The target is a DUF4159 domain-containing protein.

Target sequence: MSLVADEFVFTTAQYESGDWDSAPLVPANLIDSVARYTSIRVAPQGAIVPLSSDALLRHPLVYLTGHLPVRFNDAERATLRRFLDRGGMLFVDDHNHDVDGMFHKTATEELTRVAGPLAELPNDDPLYRAFFTFADGPPTTSHELNGWGDNLVHKHLLAAKRGDRIAVLYSNKDYSSEWNFHPENKRFQSVDTTRFGVNIVVYALTR

Starting minibinder sequence: SSGGDFSDEEMERLAHEELERRLRKLKKKVEEYPPEQVAFILEKLEKAEHMAKKGKTKELKEALEEVEELYERMRRQ

Co-folded model of the target and the binder:
């Protein structure tokens, strides 16, 4: 009998208040990209884990997205605090790409409550060299280029740190749309944003 | 107190408002095309607008997702 070595399981946060499942193809697409570009042992299917569940603490990286307003309940906040304090990393992406929208306003407020203030991440952070090199910081999304959402190209992500590690990484750029391609349309997937998804995974696993 | 949570009713209202905001932005995008090119999307967009005016949040979300999917497929052709 052979023992299975630890596998990376791409994990999506399920929270009660909003549309956590609005980018359902992201796990499969990022799993495929991690497996293609790296030697990371990656589970072929991702997991969905409630933010209120202690199962959250078993995962080094958790992805959270949505369009709708965010309200964490007390159990979700308590579990998320423990997750972040124990070395977990939460990547949050505003699927609206809109700093004036309700996801941005309410999610950043909730994240501040559990993780402390979000600050601009310098574009020379080790995140941007975790696997691929992004000399100019976070790659631009097609929604930024095509004038969706707030009609801006954002030059920085936001982060809350524990020591020198990123505990919360926050994007309002809508990487969720970038990674939510139908399998029949993968040839139109942006190379840079796909590679950045790989960087986030590698960063979470190697810091 | 200043840190109070939104009630369930307030959360539903805010969700509906955000969906209406998404709908308005999508409508602007669709209107950048000649009407004859997007006629099939415009029919679905009318359905979403109807759900918005009726305050039917779940139905609006479903209708909006359908229109967004059709728009993305057309844009990438």

All structures and outcomes described here were computed predictions, not experimental measurements.

## Mutant 1

The binder's first helix received three substitutions: aspartate 8 to phenylalanine, methionine 11 to tyrosine and arginine 21 to tyrosine. Asp8 and Arg21 had formed salt bridges with target Arg71 and Asp98, respectively, while Met11 lay against target Pro69, Val70 and Arg71. The substitutions made predicted binding far weaker. No reliable complex emerged, perhaps because aromatic rings had replaced two charge partners.

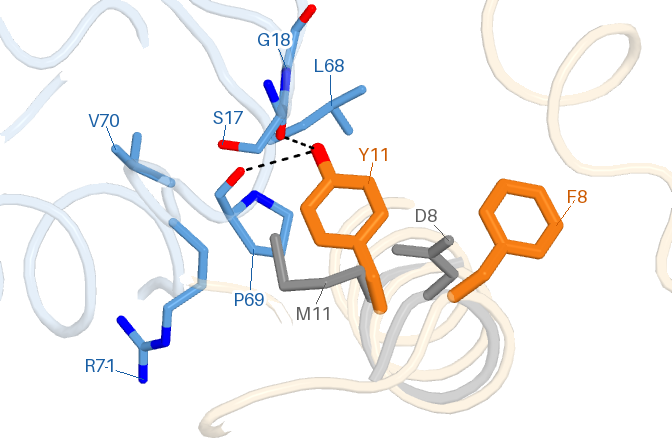
Methionine 11 to tyrosine and aspartate 8 to phenylalanine, with old side chains gray, new ones orange and target residues, including Pro69 and Arg71, blue. These views use one predicted model apiece and draw its polar contacts as dashes; the text goes by what most predictions agree on, which may be fewer bonds.

## Mutant 2

Leucine 14 to valine shortened a first-helix side chain that touched target Pro69 and Met102. As modelled, this was a large loss for binding. The binder could not be placed with confidence; valine may have been too short to span these hydrophobic residues.

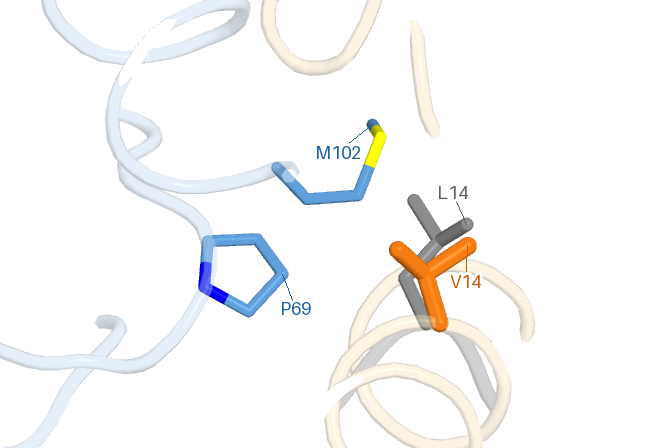
Leucine 14 to valine, beside target Pro69 and Met102.

## Mutant 3

Alanine 39 to aspartate altered a second-helix position with no persistent target contact. It left the binder predicted to bind about as tightly. Aspartate found no steady partner either, which likely explained the indifference.

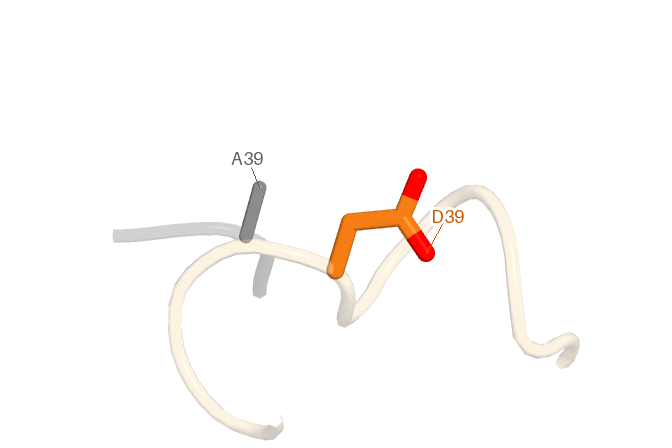
Alanine 39 to aspartate, with no target residue nearby.

## Mutant 4

Phenylalanine 6 to serine changed a residue in the binder's N-terminal loop whose backbone hydrogen-bonded to target Arg71. Introducing it brought a decline in predicted binding. That bond disappeared, although binder Glu72 reached target Phe188. A hydrophobic side chain may have helped position the loop.

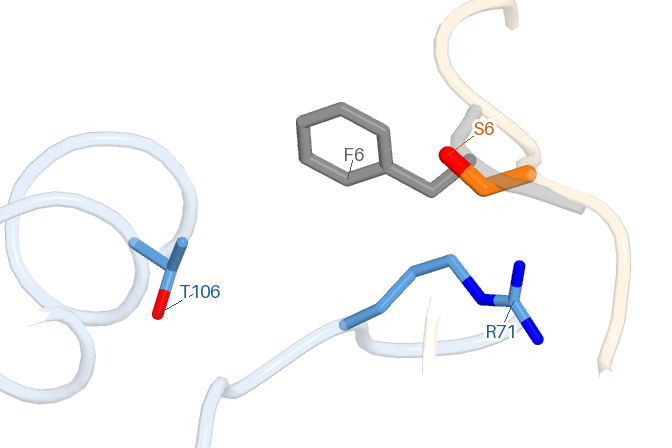
Phenylalanine 6 to serine, near target Arg71 and Thr106.

## Mutant 5

Lysine 29 to alanine trimmed a first-helix residue that hydrogen-bonded to the target backbone at Asn146 and rested on Trp148. In a word, the prediction was neutral. Alanine kept only the Trp148 contact, suggesting that the hydrogen bond contributed little.

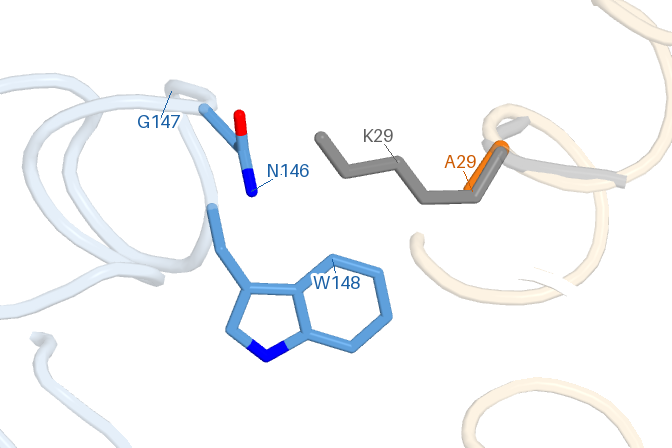
Lysine 29 to alanine, beside target Asn146 and Trp148.

## Mutant 6

Phenylalanine 6 to leucine revisited the loop residue bonded to target Arg71. This seemed to help predicted binding, and the mutant replaced the starting design as the parent sequence. The backbone bond survived, and binder Glu17 gained contact with target Met102. Leucine perhaps supplied the hydrophobic bulk that serine lacked while fitting better than a ring.

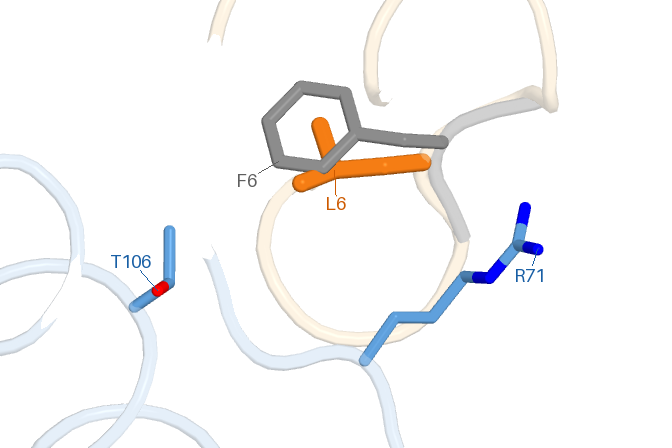
Phenylalanine 6 to leucine, near target Arg71 and Thr106.

## Mutant 7

Serine 7 to aspartate, leucine 14 to phenylalanine and lysine 29 to leucine came together. On the target, Ser7 had grazed Arg71, Leu14 had touched Pro69 and Met102, and Lys29 had engaged Asn146 and Trp148. The combination made computed binding much weaker. Phe14 kept both partners, but Leu29 lacked the hydrogen bond, and binder Met11 and Glu17 lost target Val70 and Met102, respectively. The larger ring possibly displaced its neighbours, although its effect was not isolated.

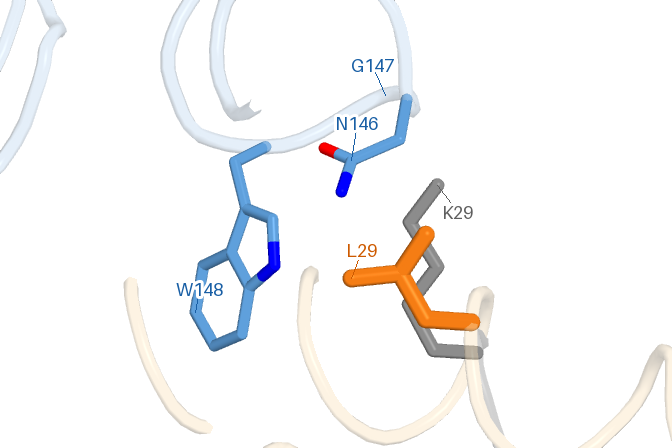
Lysine 29 to leucine, beside target Gly147 and Trp148.

## Mutant 8

This mutant combined serine 7 to phenylalanine, alanine 15 to valine and, in the third helix, arginine 76 to phenylalanine. Ala15 had sat against target Pro69, while Ser7 and Arg76 only brushed target Arg71 and Phe188. The prediction amounted to a heavy loss for binding. No dependable arrangement was found; crowding at Pro69 was one possible cause.

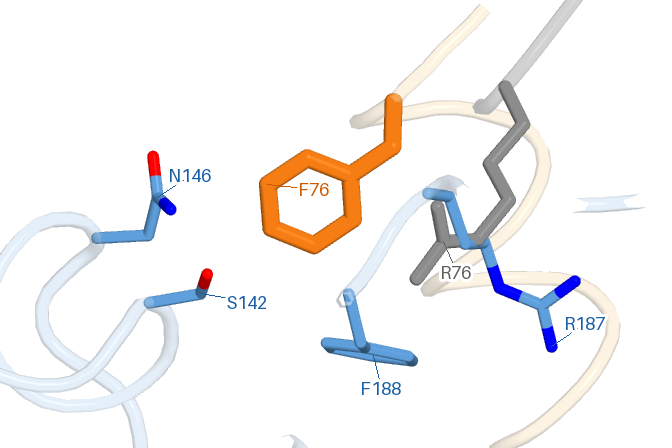
Arginine 76 to phenylalanine, near target Arg187 and Phe188.

## Mutant 9

Aspartate 8 to glutamine neutralized the binder's salt-bridge partner for target Arg71. The resulting binder was expected to hold the target far less tightly. Glutamine still hydrogen-bonded to Arg71, but packing against target Met102 and Gly149 diminished elsewhere. The negative charge itself therefore appeared important.

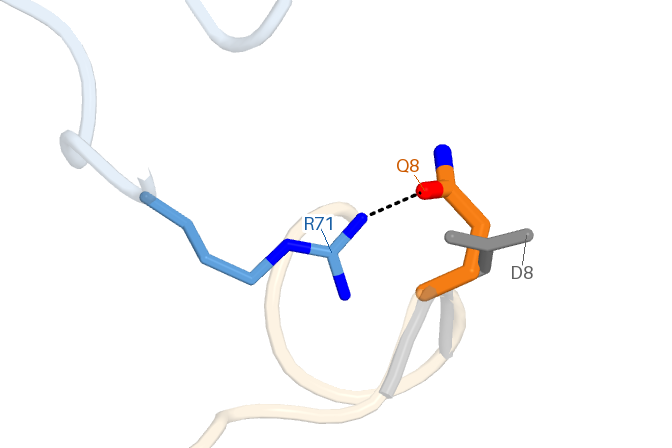
Aspartate 8 to glutamine, beside target Arg71.

## Mutant 10

The substitutions were serine 2 to aspartate, lysine 25 to methionine, lysine 29 to arginine and alanine 39 to aspartate. Only the lysines had steady target partners: Asp98 and Gly149 for Lys25, Asn146 and Trp148 for Lys29. Introducing all four gave an improvement in predicted binding and a new parent sequence. Met25 gave up the Asp98 salt bridge and settled against target Trp148, while Arg29 added a hydrogen bond to the target backbone at Gly147. Better enclosure of the tryptophan plausibly outweighed the lost charge pair.

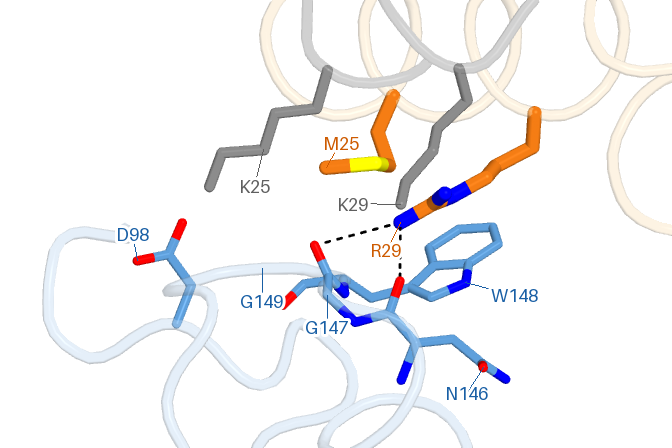
Lysine 29 to arginine and lysine 25 to methionine, near target Asp98, Gly147 and Trp148.

## Mutant 11

Lysine 44 to tyrosine and glycine 55 to valine in the second helix accompanied glutamate 65 to lysine in the third. None of the old residues had touched the target consistently. In brief, predicted binding was far better, and this became the parent sequence.

The binder shifted. Tyr44 lay against target Trp148 and hydrogen-bonded to the backbone of Gly149, Val55 met target Leu68, and Lys65 had no steady partner. Binder Gln37 and Asp39 reached target Trp148 and Arg187, while some first-helix contacts lapsed. The new hydrophobic surfaces probably helped seat the second helix.

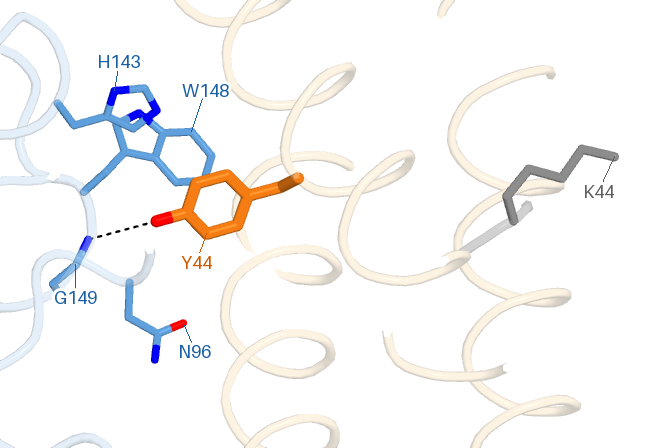
Lysine 44 to tyrosine near target Trp148 and Gly149, with the old binder overlaid on the new pose.

## Mutant 12

Aspartate 5 to leucine, leucine 6 to alanine and glutamate 18 to tryptophan were combined. Asp5 had paired with target Arg113, Leu6 had bonded to target Arg71, and Glu18 to the backbone of target Met102. The set seemed to hurt predicted binding badly. No convincing complex formed, possibly because tryptophan could not replace glutamate's hydrogen bond and alanine gave the loop little support.

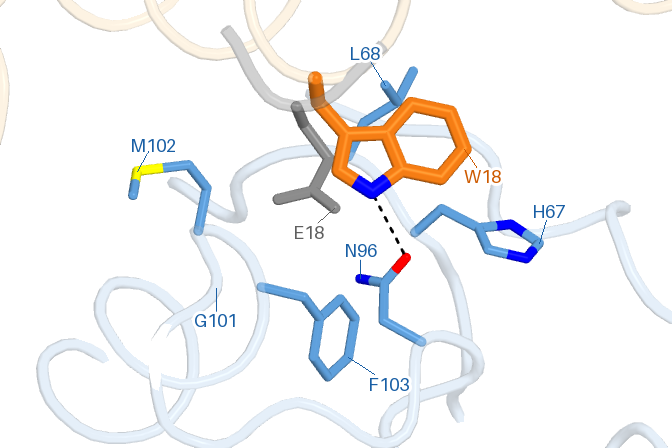
Glutamate 18 to tryptophan, near target Asn96 and Met102.

## Mutant 13

Alanine 15 to isoleucine joined three second-helix substitutions: phenylalanine 40 to methionine, leucine 42 to phenylalanine and lysine 54 to alanine. On the target, Ala15 had touched Pro69, Phe40 had nestled among His143, Trp148 and Phe188, Leu42 had grazed Arg187, and Lys54 had paired with Asp21. Together they made modelled binding far weaker. Ile15 and Phe42 gained contact, but Met40 lost His143 and Trp148, and the salt bridge vanished. Those losses may have dominated.

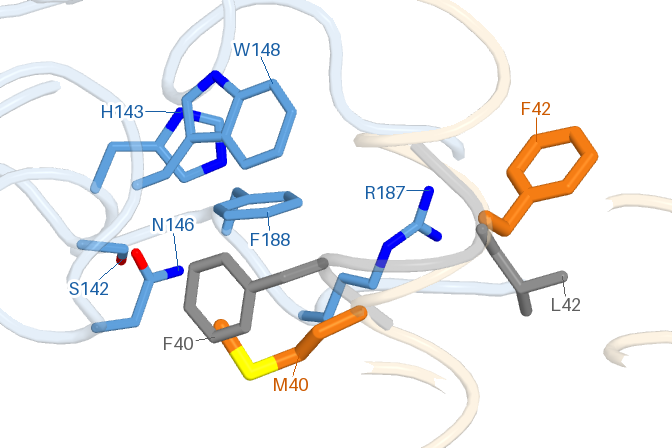
Phenylalanine 40 to methionine and leucine 42 to phenylalanine, near target Trp148, Arg187 and Phe188.

## Mutant 14

Next came aspartate 2 to serine, leucine 6 to tryptophan and tyrosine 44 to lysine. Asp2 had lacked a partner, Leu6 had bonded to target Arg71, and Tyr44 had engaged target Trp148 and Gly149. Judged by the prediction, this was a major loss for binding. Trp6 kept its backbone bond and touched target Thr106, but Lys44 made no lasting contact, and the binder shifted, regaining earlier first-helix contacts. This suggested, without proving, that Tyr44 supported the newer arrangement.

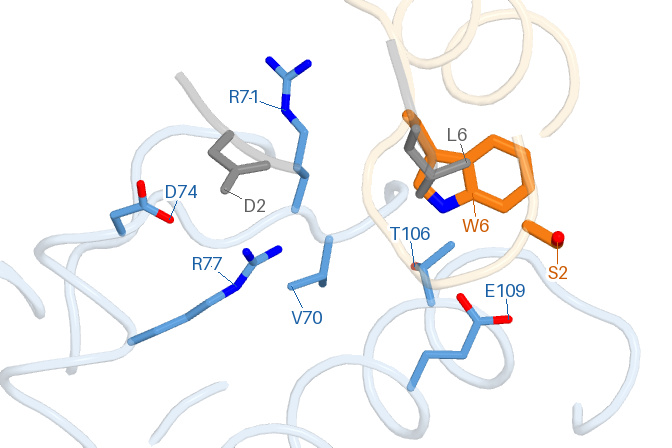
Leucine 6 to tryptophan and aspartate 2 to serine, with target Arg71 and Thr106.

## Mutant 15

Methionine 51 to valine changed a second-helix residue lying against target His67 and Leu68. It left the binder predicted to bind far less tightly. Valine kept both partners, so the contacts did not explain the result, although β-branched residues generally suit helices less well.

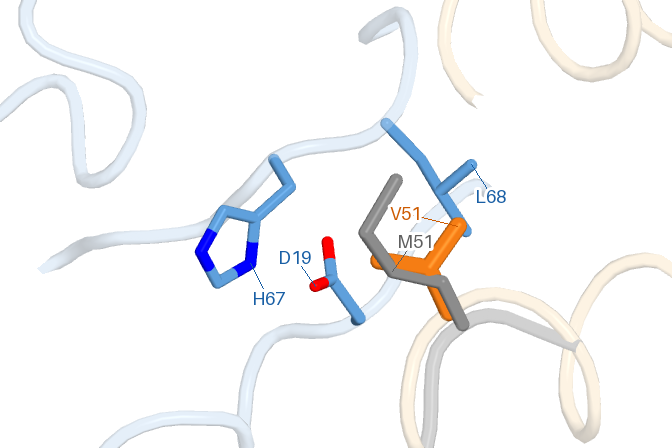
Methionine 51 to valine, beside target His67 and Leu68.

## Mutant 16

Aspartate 2 to asparagine removed a charge from a binder loop position without a steady partner. Introducing it produced essentially no shift in computed binding, and the parent sequence was retained. Asparagine likewise appeared to lie outside the interface.

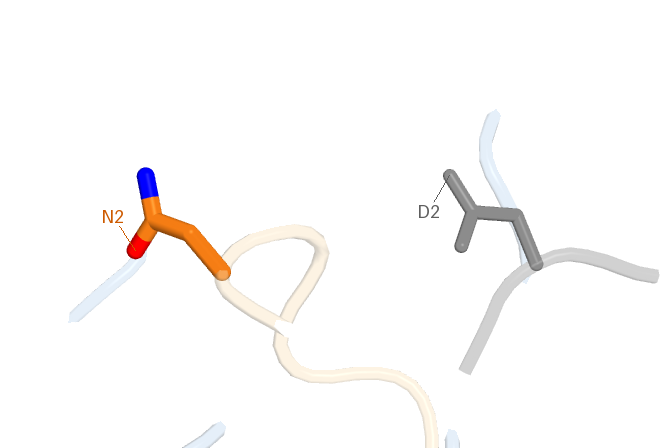
Aspartate 2 to asparagine, with the old binder overlaid on the new pose and no target residue nearby.

## Mutant 17

Aspartate 5 to arginine reversed the charge of the loop residue paired with target Arg113. The predicted effect was, in a word, neutral, and the substitution was not kept. Arg5 rested against target Asn73 and the similarly charged Arg71, suggesting that the original salt bridge was dispensable.

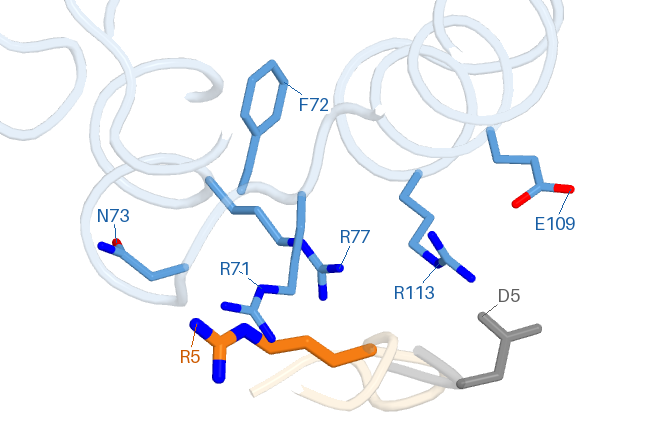
Aspartate 5 to arginine, near target Arg71, Asn73 and Arg113.

## Mutant 18

This mutant carried serine 1 to aspartate, methionine 11 to phenylalanine, glutamine 37 to lysine and glutamate 43 to histidine. Ser1 had lacked a partner, Met11 had covered target Pro69 through Arg71, Gln37 had hydrogen-bonded to target Trp148, and Glu43 to target His143 and Ser177. The combination appeared to hurt predicted binding severely. The binder shifted, Phe11 exchanged target Val70 for Ser17, and Lys37 and His43 disengaged. The missing hydrogen bonds probably contributed.

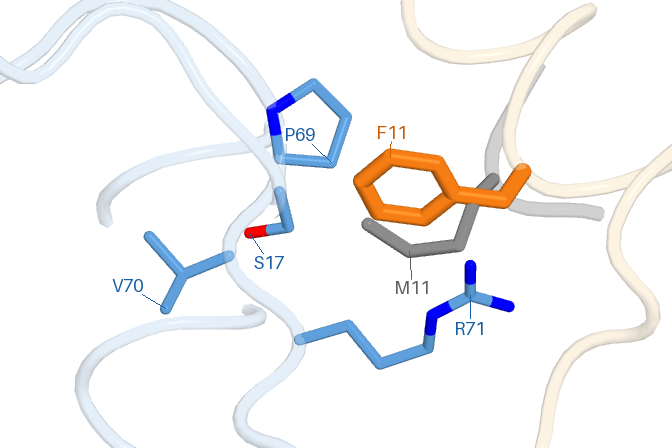
Methionine 11 to phenylalanine, near target Ser17, Pro69 and Val70.

## Design principles

Mutant 11, which inherited the substitutions of mutants 6 and 10, was the best design, with predicted binding far better than at the start.

Final sequence: SDGGDLSDEEMERLAHEELERRLRMLKKRVEEYPPEQVDFILEYLEKAEHMAKKVKTKELKEALKEVEELYERMRRQ

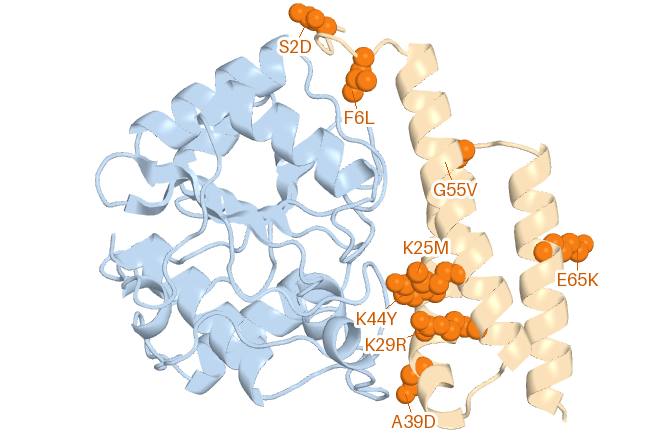
The final complex, with the target pale blue, the binder pale orange and side chains differing from the start as orange spheres.

The predictions favored a binder that engaged the target with two helices. Around target Pro69, Arg71 and Met102, they preferred leucine at binder positions 6 and 14 and a negative charge at 8. Target His67 and Leu68 were better served by methionine than valine at binder position 51.

Evidence from grouped substitutions favored surrounding target Trp148 with the binder's hydrophobic Met25, aromatic Phe40 and Tyr44, and hydrogen-bonding Arg29 and Gln37. It also supported keeping binder Glu43, Lys54 and Val55 for hydrogen bonding, charge pairing and hydrophobic contact, respectively. Binder positions 2 and 5 tolerated changes of charge. The predictions argued against neutralizing binder Asp8, shortening Leu14 or Met51 to valine, and placing a small polar residue at position 6. Less certainly, they also disfavored added bulk at binder positions 11, 14, 15 and 18.